# Nanobody mutations at the surface of a DUF3284 protein

The target was a DUF3284 domain-containing protein from Traorella, and the sequence used may represent one domain of it. The binding site lay along a helix near its N-terminus, taking in the following loop, the end of a strand and part of the C-terminal helix.

Target sequence: MKVNVEMNLSQKDFFDYLTQSLIIDIFKNTDKFKNTNEIKKGLQYKKKFKQAGNKELEGNVEIIEYVSPESYISKIQLNSNISHIGYEIEKIDDDHIRVTYTETFDSTKKLHVWNYKIISFILFYFNAKKMKKMLIAMEHHILNKEESI

Starting nanobody (VHH): QVQLVESGGGSVQAGGSLRLSCAASGTTSSILLVGWFRQAPGKEREGVAALSVRDGGTYYADSVKGRFTVSLDNAKNTVYLQMNSLKPEDTALYYCAAFLRSDDGGTVRRSFQYWGQGTQVTVSA

Here is the predicted structure of the unmutated complex.
Amino acid sequence: MKVNVEMNLSQKDFFDYLTQSLIIDIFKNTDKFKNTNEIKKGLQYKKKFKQAGNKELEGNVEIIEYVSPESYISKIQLNSNISHIGYEIEKIDDDHIRVTYTETFDSTKKLHVWNYKIISFILFYFNAKKMKKMLIAMEHHILNKEESI
Amino acid sequence: QVQLVESGGGSVQAGGSLRLSCAASGTTSSILLVGWFRQAPGKEREGVAALSVRDGGTYYADSVKGRFTVSLDNAKNTVYLQMNSLKPEDTALYYCAAFLRSDDGGTVRRSFQYWGQGTQVTVSA
Repeated sequence: MKVNVEMNLSQKDFFDYLTQSLIIDIFKNTDKFKNTNEIKKGLQYKKKFKQAGNKELEGNVEIIEYVSPESYISKIQLNSNISHIGYEIEKIDDDHIRVTYTETFDSTKKLHVWNYKIISFILFYFNAKKMKKMLIAMEHHILNKEESI
Repeated sequence: QVQLVESGGGSVQAGGSLRLSCAASGTTSSILLVGWFRQAPGKEREGVAALSVRDGGTYYADSVKGRFTVSLDNAKNTVYLQMNSLKPEDTALYYCAAFLRSDDGGTVRRSFQYWGQGTQVTVSA
């Protein structure tokens, strides 16, 4: 799944927001930073993900690319499922950027190929609309420094 | 360009309370987050709480939720950590740290950049 949104932000402001969100997520999911105070490639932490209903799954989050202010890629492993979530930030000018959000999904189980293709197509189509709305909301949040929690 | 000074540490019996202060000076307008961290002897440094300066959001480690509260006094440029129902396990050297906006130099390391010297908290049984 791949979506693009143009934003009235600098690269640095958007990348700082991503980094701040990651720091907050680590605090919410762990009691401590393990062996590092730096956000960089190779940083890992455990995270609980909500499923439909009241179920929670524990997954592993790993930063696999961290190139400020241009690129941020994470890998999420939930049981046999692997997702990559990536942001690529292109500067149009000093206060105008194009953000490309990419999400890929794969499974370590080699199940029915036809079922996988159908499921992946439905997930990407639905998630693309949802993710575009999320990116627009992120821009609004970053621009409005007076916004409450 | 940011200076952080912790205060309010001390010795207290289990079940007691302390309030730590983190006074910020210098170019404080660049601060995005203030974090509280602690380190016990022989252990790794861990995050305790964080405050988002822009929107006032507060975040806590599971081990301190419901017992600790972080708050901001903008007029004094001071962040507080109210610690209630203290346990011997809370014994540590406590630090505040600031996470700043990116500068024009394209900072390659993304971490808390400015740290105080720390204040000792000791909780006896």

All structures and binding effects described here, however plausible, are computed predictions and were not measured. Residues are numbered sequentially along each chain, without an antibody numbering scheme. Every mutation was in the binder, and each design was made from, and compared with, the best design so far.

## The CDR3 loop

The first design changed aspartate 104 to glutamate, threonine 107 to aspartate and arginine 110 to lysine, and its predicted affinity was higher. Glu104 made a backbone hydrogen bond to target Lys12, while Asp107, like the threonine, had no stable contact. Lys110 gave up the arginine's salt bridge to target Asp16 and only grazed Asn37. New contacts elsewhere, including a backbone pairing of binder Gly47 with target Phe33, may have outweighed the losses. All three mutations were kept.

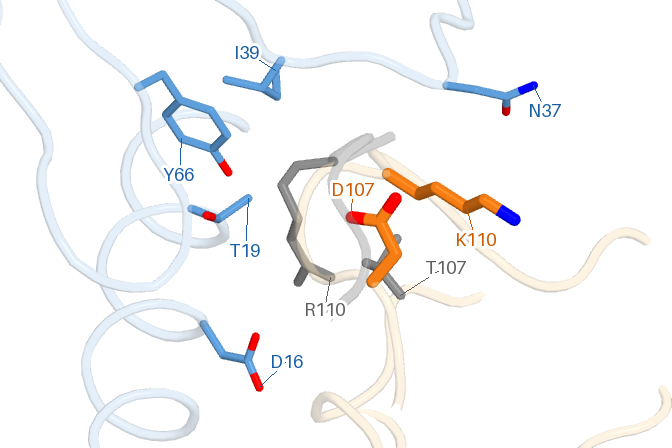
Arginine 110 to lysine and threonine 107 to aspartate near target Asp16, Thr19 and Asn37, with old side chains gray, new ones orange and target residues blue. Each close-up shows one of several predicted models, with close polar atoms joined by dashes; the text counts only contacts that most of the models share.

Changing arginine 101 to glutamate, arginine 109 to threonine and lysine 110 to glutamine was predicted to diminish binding sharply. No reliable complex emerged, and the design was dropped. Arg101 had formed a salt bridge with target Asp13, which glutamate would probably repel, and Arg109 had rested against target Tyr66.

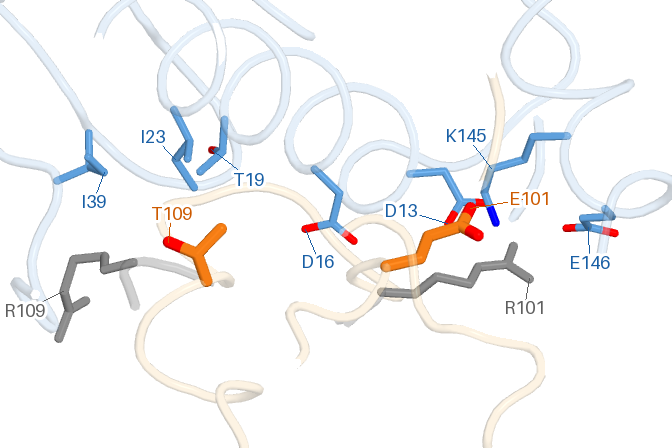
Arginine 109 to threonine and arginine 101 to glutamate, overlaid on the earlier pose near target Asp13, Asp16 and Ile39.

With valine 108 to serine and serine 111 to alanine, predicted affinity was much higher. Ser108 kept the valine's contact with target Phe15 and added hydrogen bonds to Tyr66 and Ser68. Ser111 had bonded to the backbone of target Thr36; Ala111 instead nestled among Ile23, Phe33 and Ile39 and paired its backbone with Asn37. A methyl group plausibly suited that nonpolar patch better than a hydroxyl, although the mutations' effects were not separated. This became the best design so far.

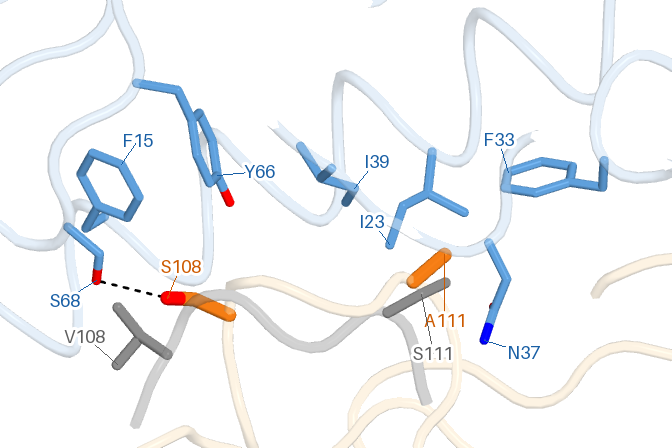
Valine 108 to serine and serine 111 to alanine beside target Phe15, Ile23, Phe33, Ile39 and Ser68.

## The three CDRs and the target helices

A design combining valine 53 to aspartate, arginine 54 to methionine and phenylalanine 112 to serine had far lower predicted affinity and was discarded. In CDR2, Val53 had hardly reached the target, while Arg54 had lain against its Lys145. Phe112 in CDR3 had covered target Ile23 and Phe33, which serine would probably leave exposed. The variant could not be placed with confidence.

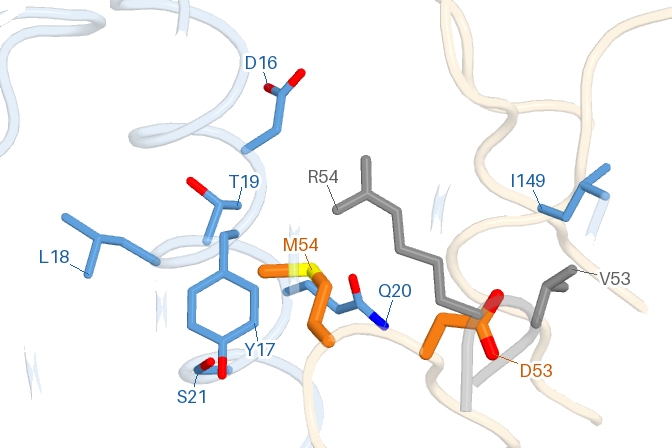
Arginine 54 to methionine and valine 53 to aspartate, overlaid on the earlier pose near target Tyr17, Gln20 and Ile149.

Serine 29 to threonine, tyrosine 59 to glycine and lysine 110 to isoleucine were together predicted to diminish binding greatly, and were not kept. The nanobody adopted a different pose, with Ile110 against target Met134 and Met138. Position 29 made no lasting contact before or after. Losing the Tyr59 ring, which had lain on target Ile24 and Lys28, may have loosened the original arrangement.

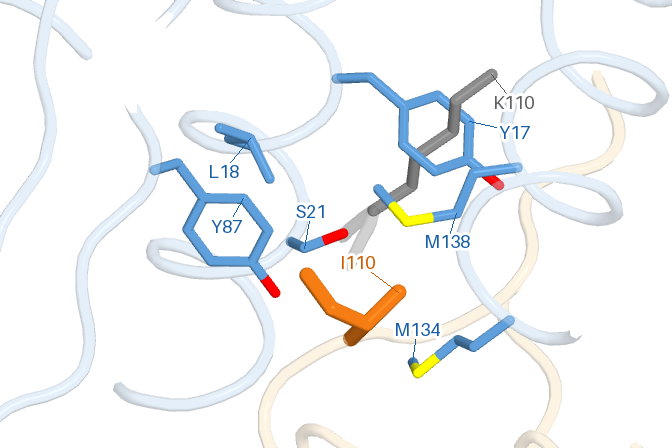
Lysine 110 to isoleucine near target Met134 and Met138, with the old binder overlaid on the new pose.

In CDR1, isoleucine 31 to leucine and leucine 33 to proline gave much lower predicted affinity and no dependable pose, so both were rejected. Ile31 had no regular contact, but Leu33 had packed against target Ile23 and Ile24. Proline could both shorten that reach and distort the backbone.

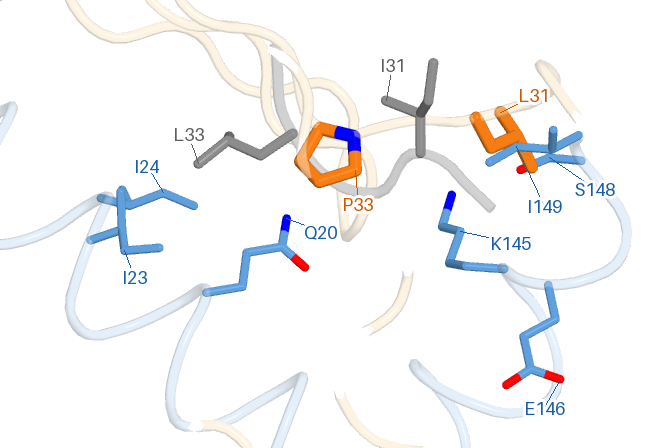
Leucine 33 to proline and isoleucine 31 to leucine, overlaid on the earlier pose near target Gln20, Ile23 and Ile24.

Predicted affinity was also far lower for leucine 33 to threonine with lysine 110 to tyrosine. The complex was again uncertain, and the design was set aside. Threonine, like proline, probably covered the target's isoleucines less well than leucine. Lys110 had only brushed target Asn37 and Ile39, so its contacts said little about the tyrosine's effect.

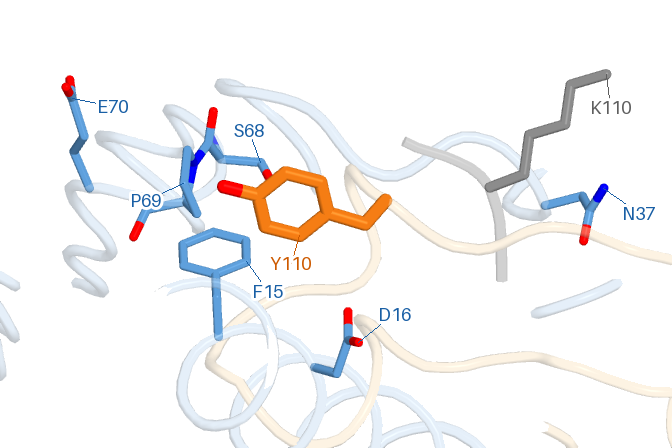
Lysine 110 to tyrosine, overlaid on the earlier pose near target Phe15, Asp16 and Asn37.

## CDR3 between the helix and the adjoining loops

Mutating serine 102 to threonine and alanine 111 to tyrosine was predicted to diminish binding severely. Neither was retained, and no convincing pose was found. Ser102 had hydrogen-bonded to target Asp16 through both side chain and backbone, a geometry that branching might disturb. Tyrosine was probably too large for the space Ala111 occupied among target Ile23, Phe33 and Ile39.

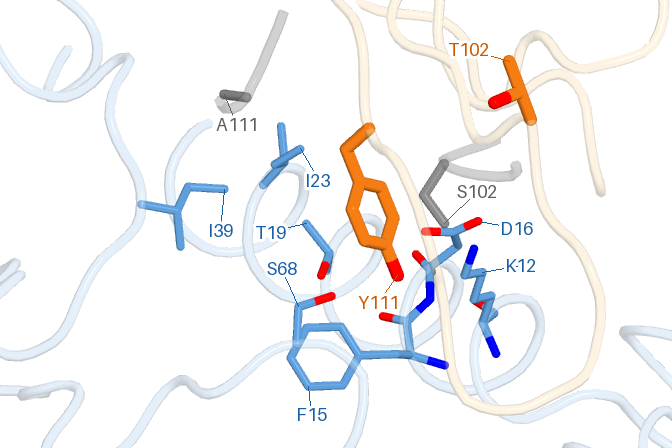
Alanine 111 to tyrosine and serine 102 to threonine, overlaid on the earlier pose near target Asp16, Ile23 and Ile39.

The next design restored starting residues through serine 108 to valine, lysine 110 to arginine and alanine 111 to serine; predicted affinity was much lower. The reversions, which were dropped, removed the hydroxyl at 108 and returned one to the nonpolar patch at 111. This sequence differed from the first design only by Arg110, yet lacked a reliable pose, suggesting that lysine suited this version of the loop better.

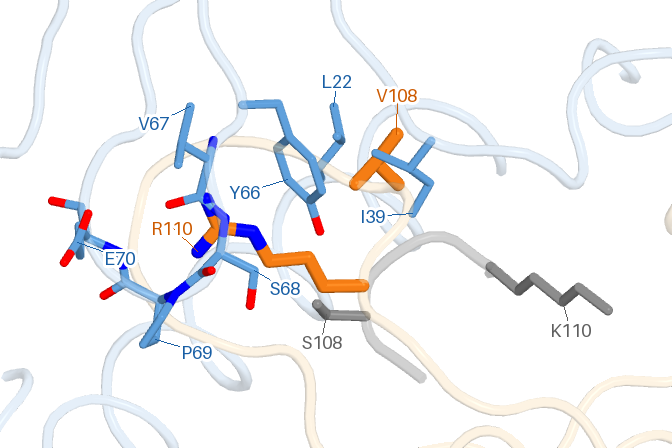
Serine 108 to valine and lysine 110 to arginine, overlaid on the earlier pose near target Ile39, Tyr66 and Ser68.

Aspartate 103 to threonine with glycine 105 to aspartate was predicted to boost binding. Asp103 had sat close to the like charge of target Asp13, and neutral threonine presumably eased that repulsion. Where glycine had made no stable contact, Asp105 formed a salt bridge with target Lys12 and leaned on Pro69. Binder Arg109 gained a salt bridge to target Asp16, and Gly106 paired with the backbone of target Ser68, although binder Ser108 lost its hydrogen bonds. Both mutations were carried forward.

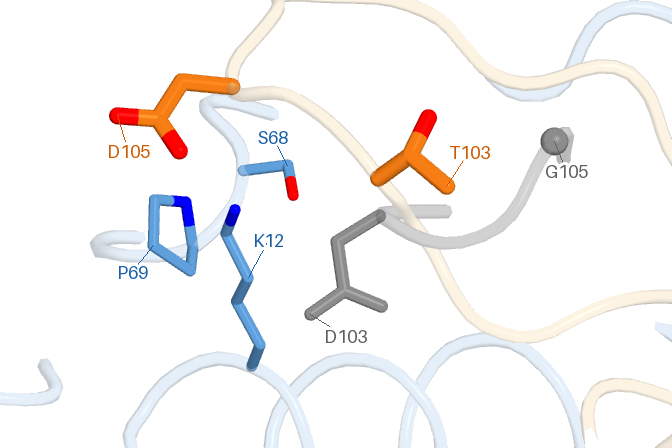
Glycine 105 to aspartate and aspartate 103 to threonine near target Lys12, Ser68 and Pro69, with the old binder overlaid on the new pose.

## Charged and polar contacts across the site

For arginine 54 to glutamate with arginine 109 to isoleucine, predicted affinity was far lower, and the pair was abandoned. By this stage Arg54 formed a salt bridge with target Glu146, as Arg109 did with Asp16. Removing both bridges and facing Glu146 with another acid probably explained why no credible complex remained.

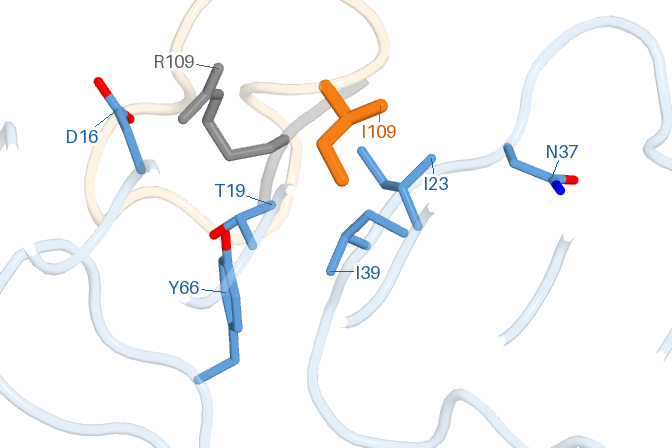
Arginine 109 to isoleucine, overlaid on the earlier pose near target Asp16, Ile39 and Tyr66.

A set of alanine 50 to asparagine, serine 52 to alanine and arginine 101 to tyrosine was predicted to diminish binding markedly and went no further. The pose was unresolved, and any of the three could have contributed. Asparagine put a polar group where Ala50 had met target Phe27, alanine lacked Ser52's hydroxyl for target Gln20, and tyrosine could not replace the salt bridge to target Asp13.

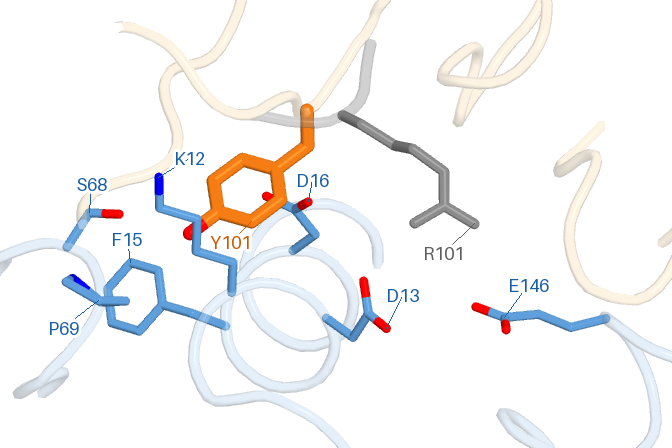
Arginine 101 to tyrosine, overlaid on the earlier pose near target Lys12, Asp13 and Asp16.

Arginine 109 to glutamine and lysine 110 to glutamate led to much lower predicted affinity, leaving the best design so far unchanged. Gln109 preserved the backbone bond to target Ile39 and the packing on Tyr66, but not the salt bridge to Asp16. Glu110, like lysine, merely skimmed target Asn37. Binder Asp105 and Gly106 also lost their contacts, suggesting that positive charge here helped position the loop tip.

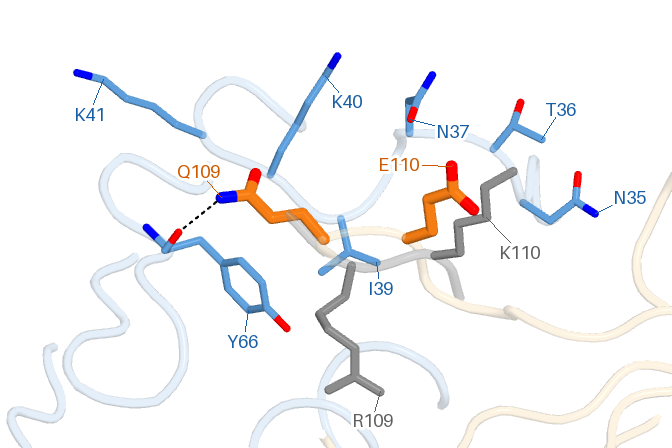
Arginine 109 to glutamine and lysine 110 to glutamate beside target Asn37, Ile39 and Tyr66.

With leucine 32 to histidine, arginine 54 to tryptophan and phenylalanine 99 to tyrosine, predicted affinity was lower. His32 largely lost the leucine's packing on target Asp16, and Trp54 traded the Glu146 salt bridge for contact with target Tyr17, Ile142 and Lys145. Tyr99 kept its ring against the helix and hydrogen-bonded to target Asp16, but binder Ser102 lost its side-chain bond to that residue. The gains apparently did not cover the losses, and none of the mutations was kept.

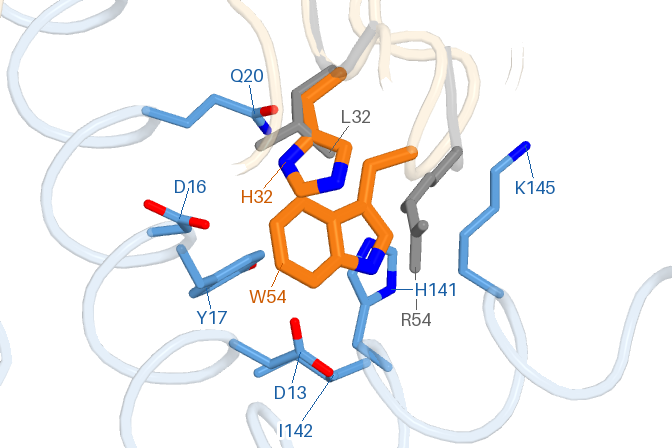
Arginine 54 to tryptophan and leucine 32 to histidine near target Asp16, Tyr17, Ile142 and Lys145.

Serine 108 to lysine with arginine 109 to tryptophan was predicted to diminish binding substantially and was rejected. Ser108 had come to rest on target Lys40, whereas Lys108 found no partner, perhaps through charge repulsion. Trp109 lay against Lys40 but lost the arginine's links to target Asp16, Ile39 and Tyr66.

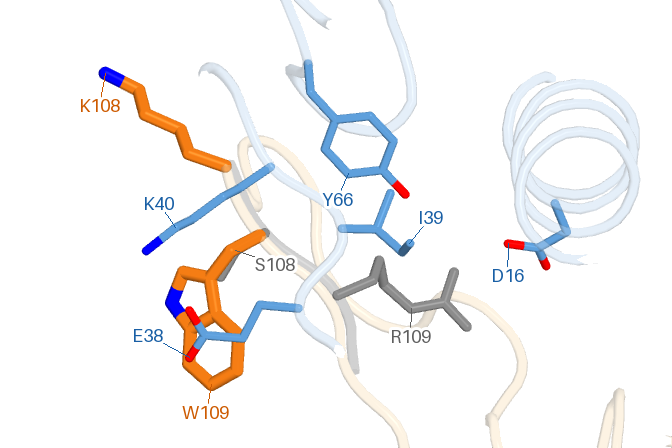
Arginine 109 to tryptophan and serine 108 to lysine near target Asp16, Ile39, Lys40 and Tyr66.

The combination of leucine 32 to alanine, serine 52 to alanine and lysine 110 to asparagine had far lower predicted affinity and was not adopted. No pose could be assigned reliably. The alanines would shrink the contact with target Asp16 and remove the hydrogen bond to Gln20, while asparagine removed a charge that had made little direct contact.

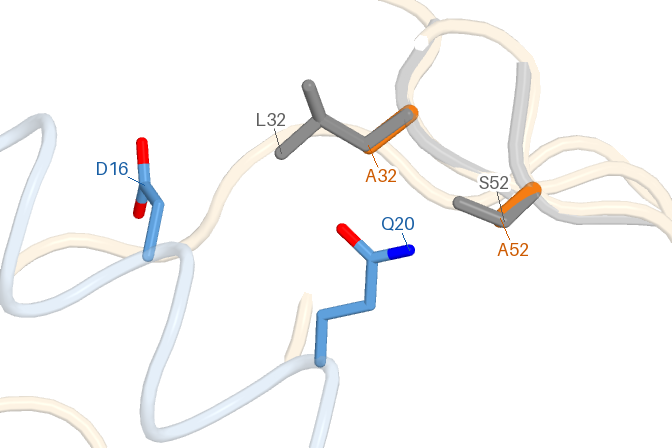
Leucine 32 to alanine and serine 52 to alanine, overlaid on the earlier pose near target Asp16 and Gln20.

Changing aspartate 107 to methionine and alanine 111 to tyrosine was predicted to diminish binding strongly, so neither was kept. Asp107 had only skirted target Lys40, Lys41 and their neighbors. As in the earlier design with Tyr111, no trustworthy complex formed, consistent with crowding beside target Ile23 and Ile39.

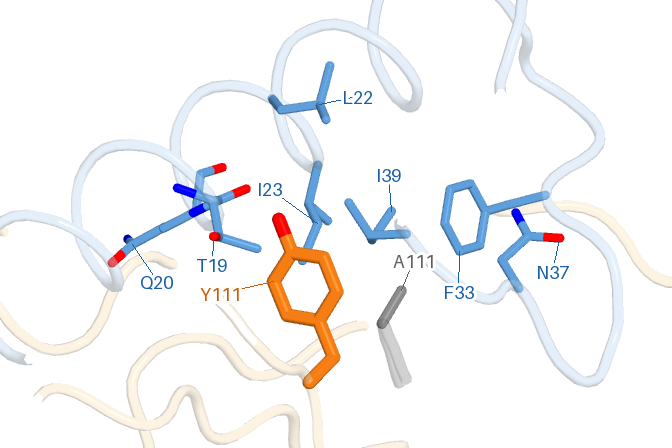
Alanine 111 to tyrosine, overlaid on the earlier pose near target Ile23, Phe33, Asn37 and Ile39.

## The interface as a whole

The best design overall carried Thr103, Glu104, Asp105, Asp107, Ser108, Lys110 and Ala111, all in CDR3. Its predicted affinity was much higher than that of the starting nanobody, and its interface was modelled with confidence.

Final sequence: QVQLVESGGGSVQAGGSLRLSCAASGTTSSILLVGWFRQAPGKEREGVAALSVRDGGTYYADSVKGRFTVSLDNAKNTVYLQMNSLKPEDTALYYCAAFLRSTEDGDSRKAFQYWGQGTQVTVSA

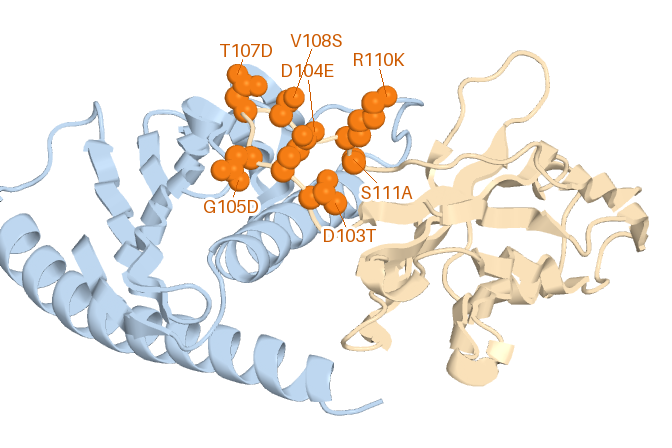
The final complex, with the target pale blue, the binder pale orange and side chains that differ from the start shown as orange spheres.

Because mutations came in groups, preferences at individual positions remain inferences. The predictions favored nonpolar cover for target Ile23, Ile24, Phe27 and Phe33, supplied by binder Leu33, Phe37, Ala50, Tyr59, Phe99 and Phe112. Position 111 appeared to need a small nonpolar side chain, with its backbone paired to target Asn37.

Around that core, the predictions favored matching charges: binder Arg101 with target Asp13, Arg109 with Asp16, Arg54 with Glu146, and Asp105 with Lys12. They also favored binder serines at 52 and 102, bonding to target Gln20 and Asp16, along with serine at 108 and a neutral residue at 103. Lysine was preferred at 110, although its sparse contacts did not explain why.

The changes to avoid, on these predictions, were removing or reversing the paired charges, shrinking the nonpolar residues at 33, 59 and 112, and placing bulky side chains at 108 or 111.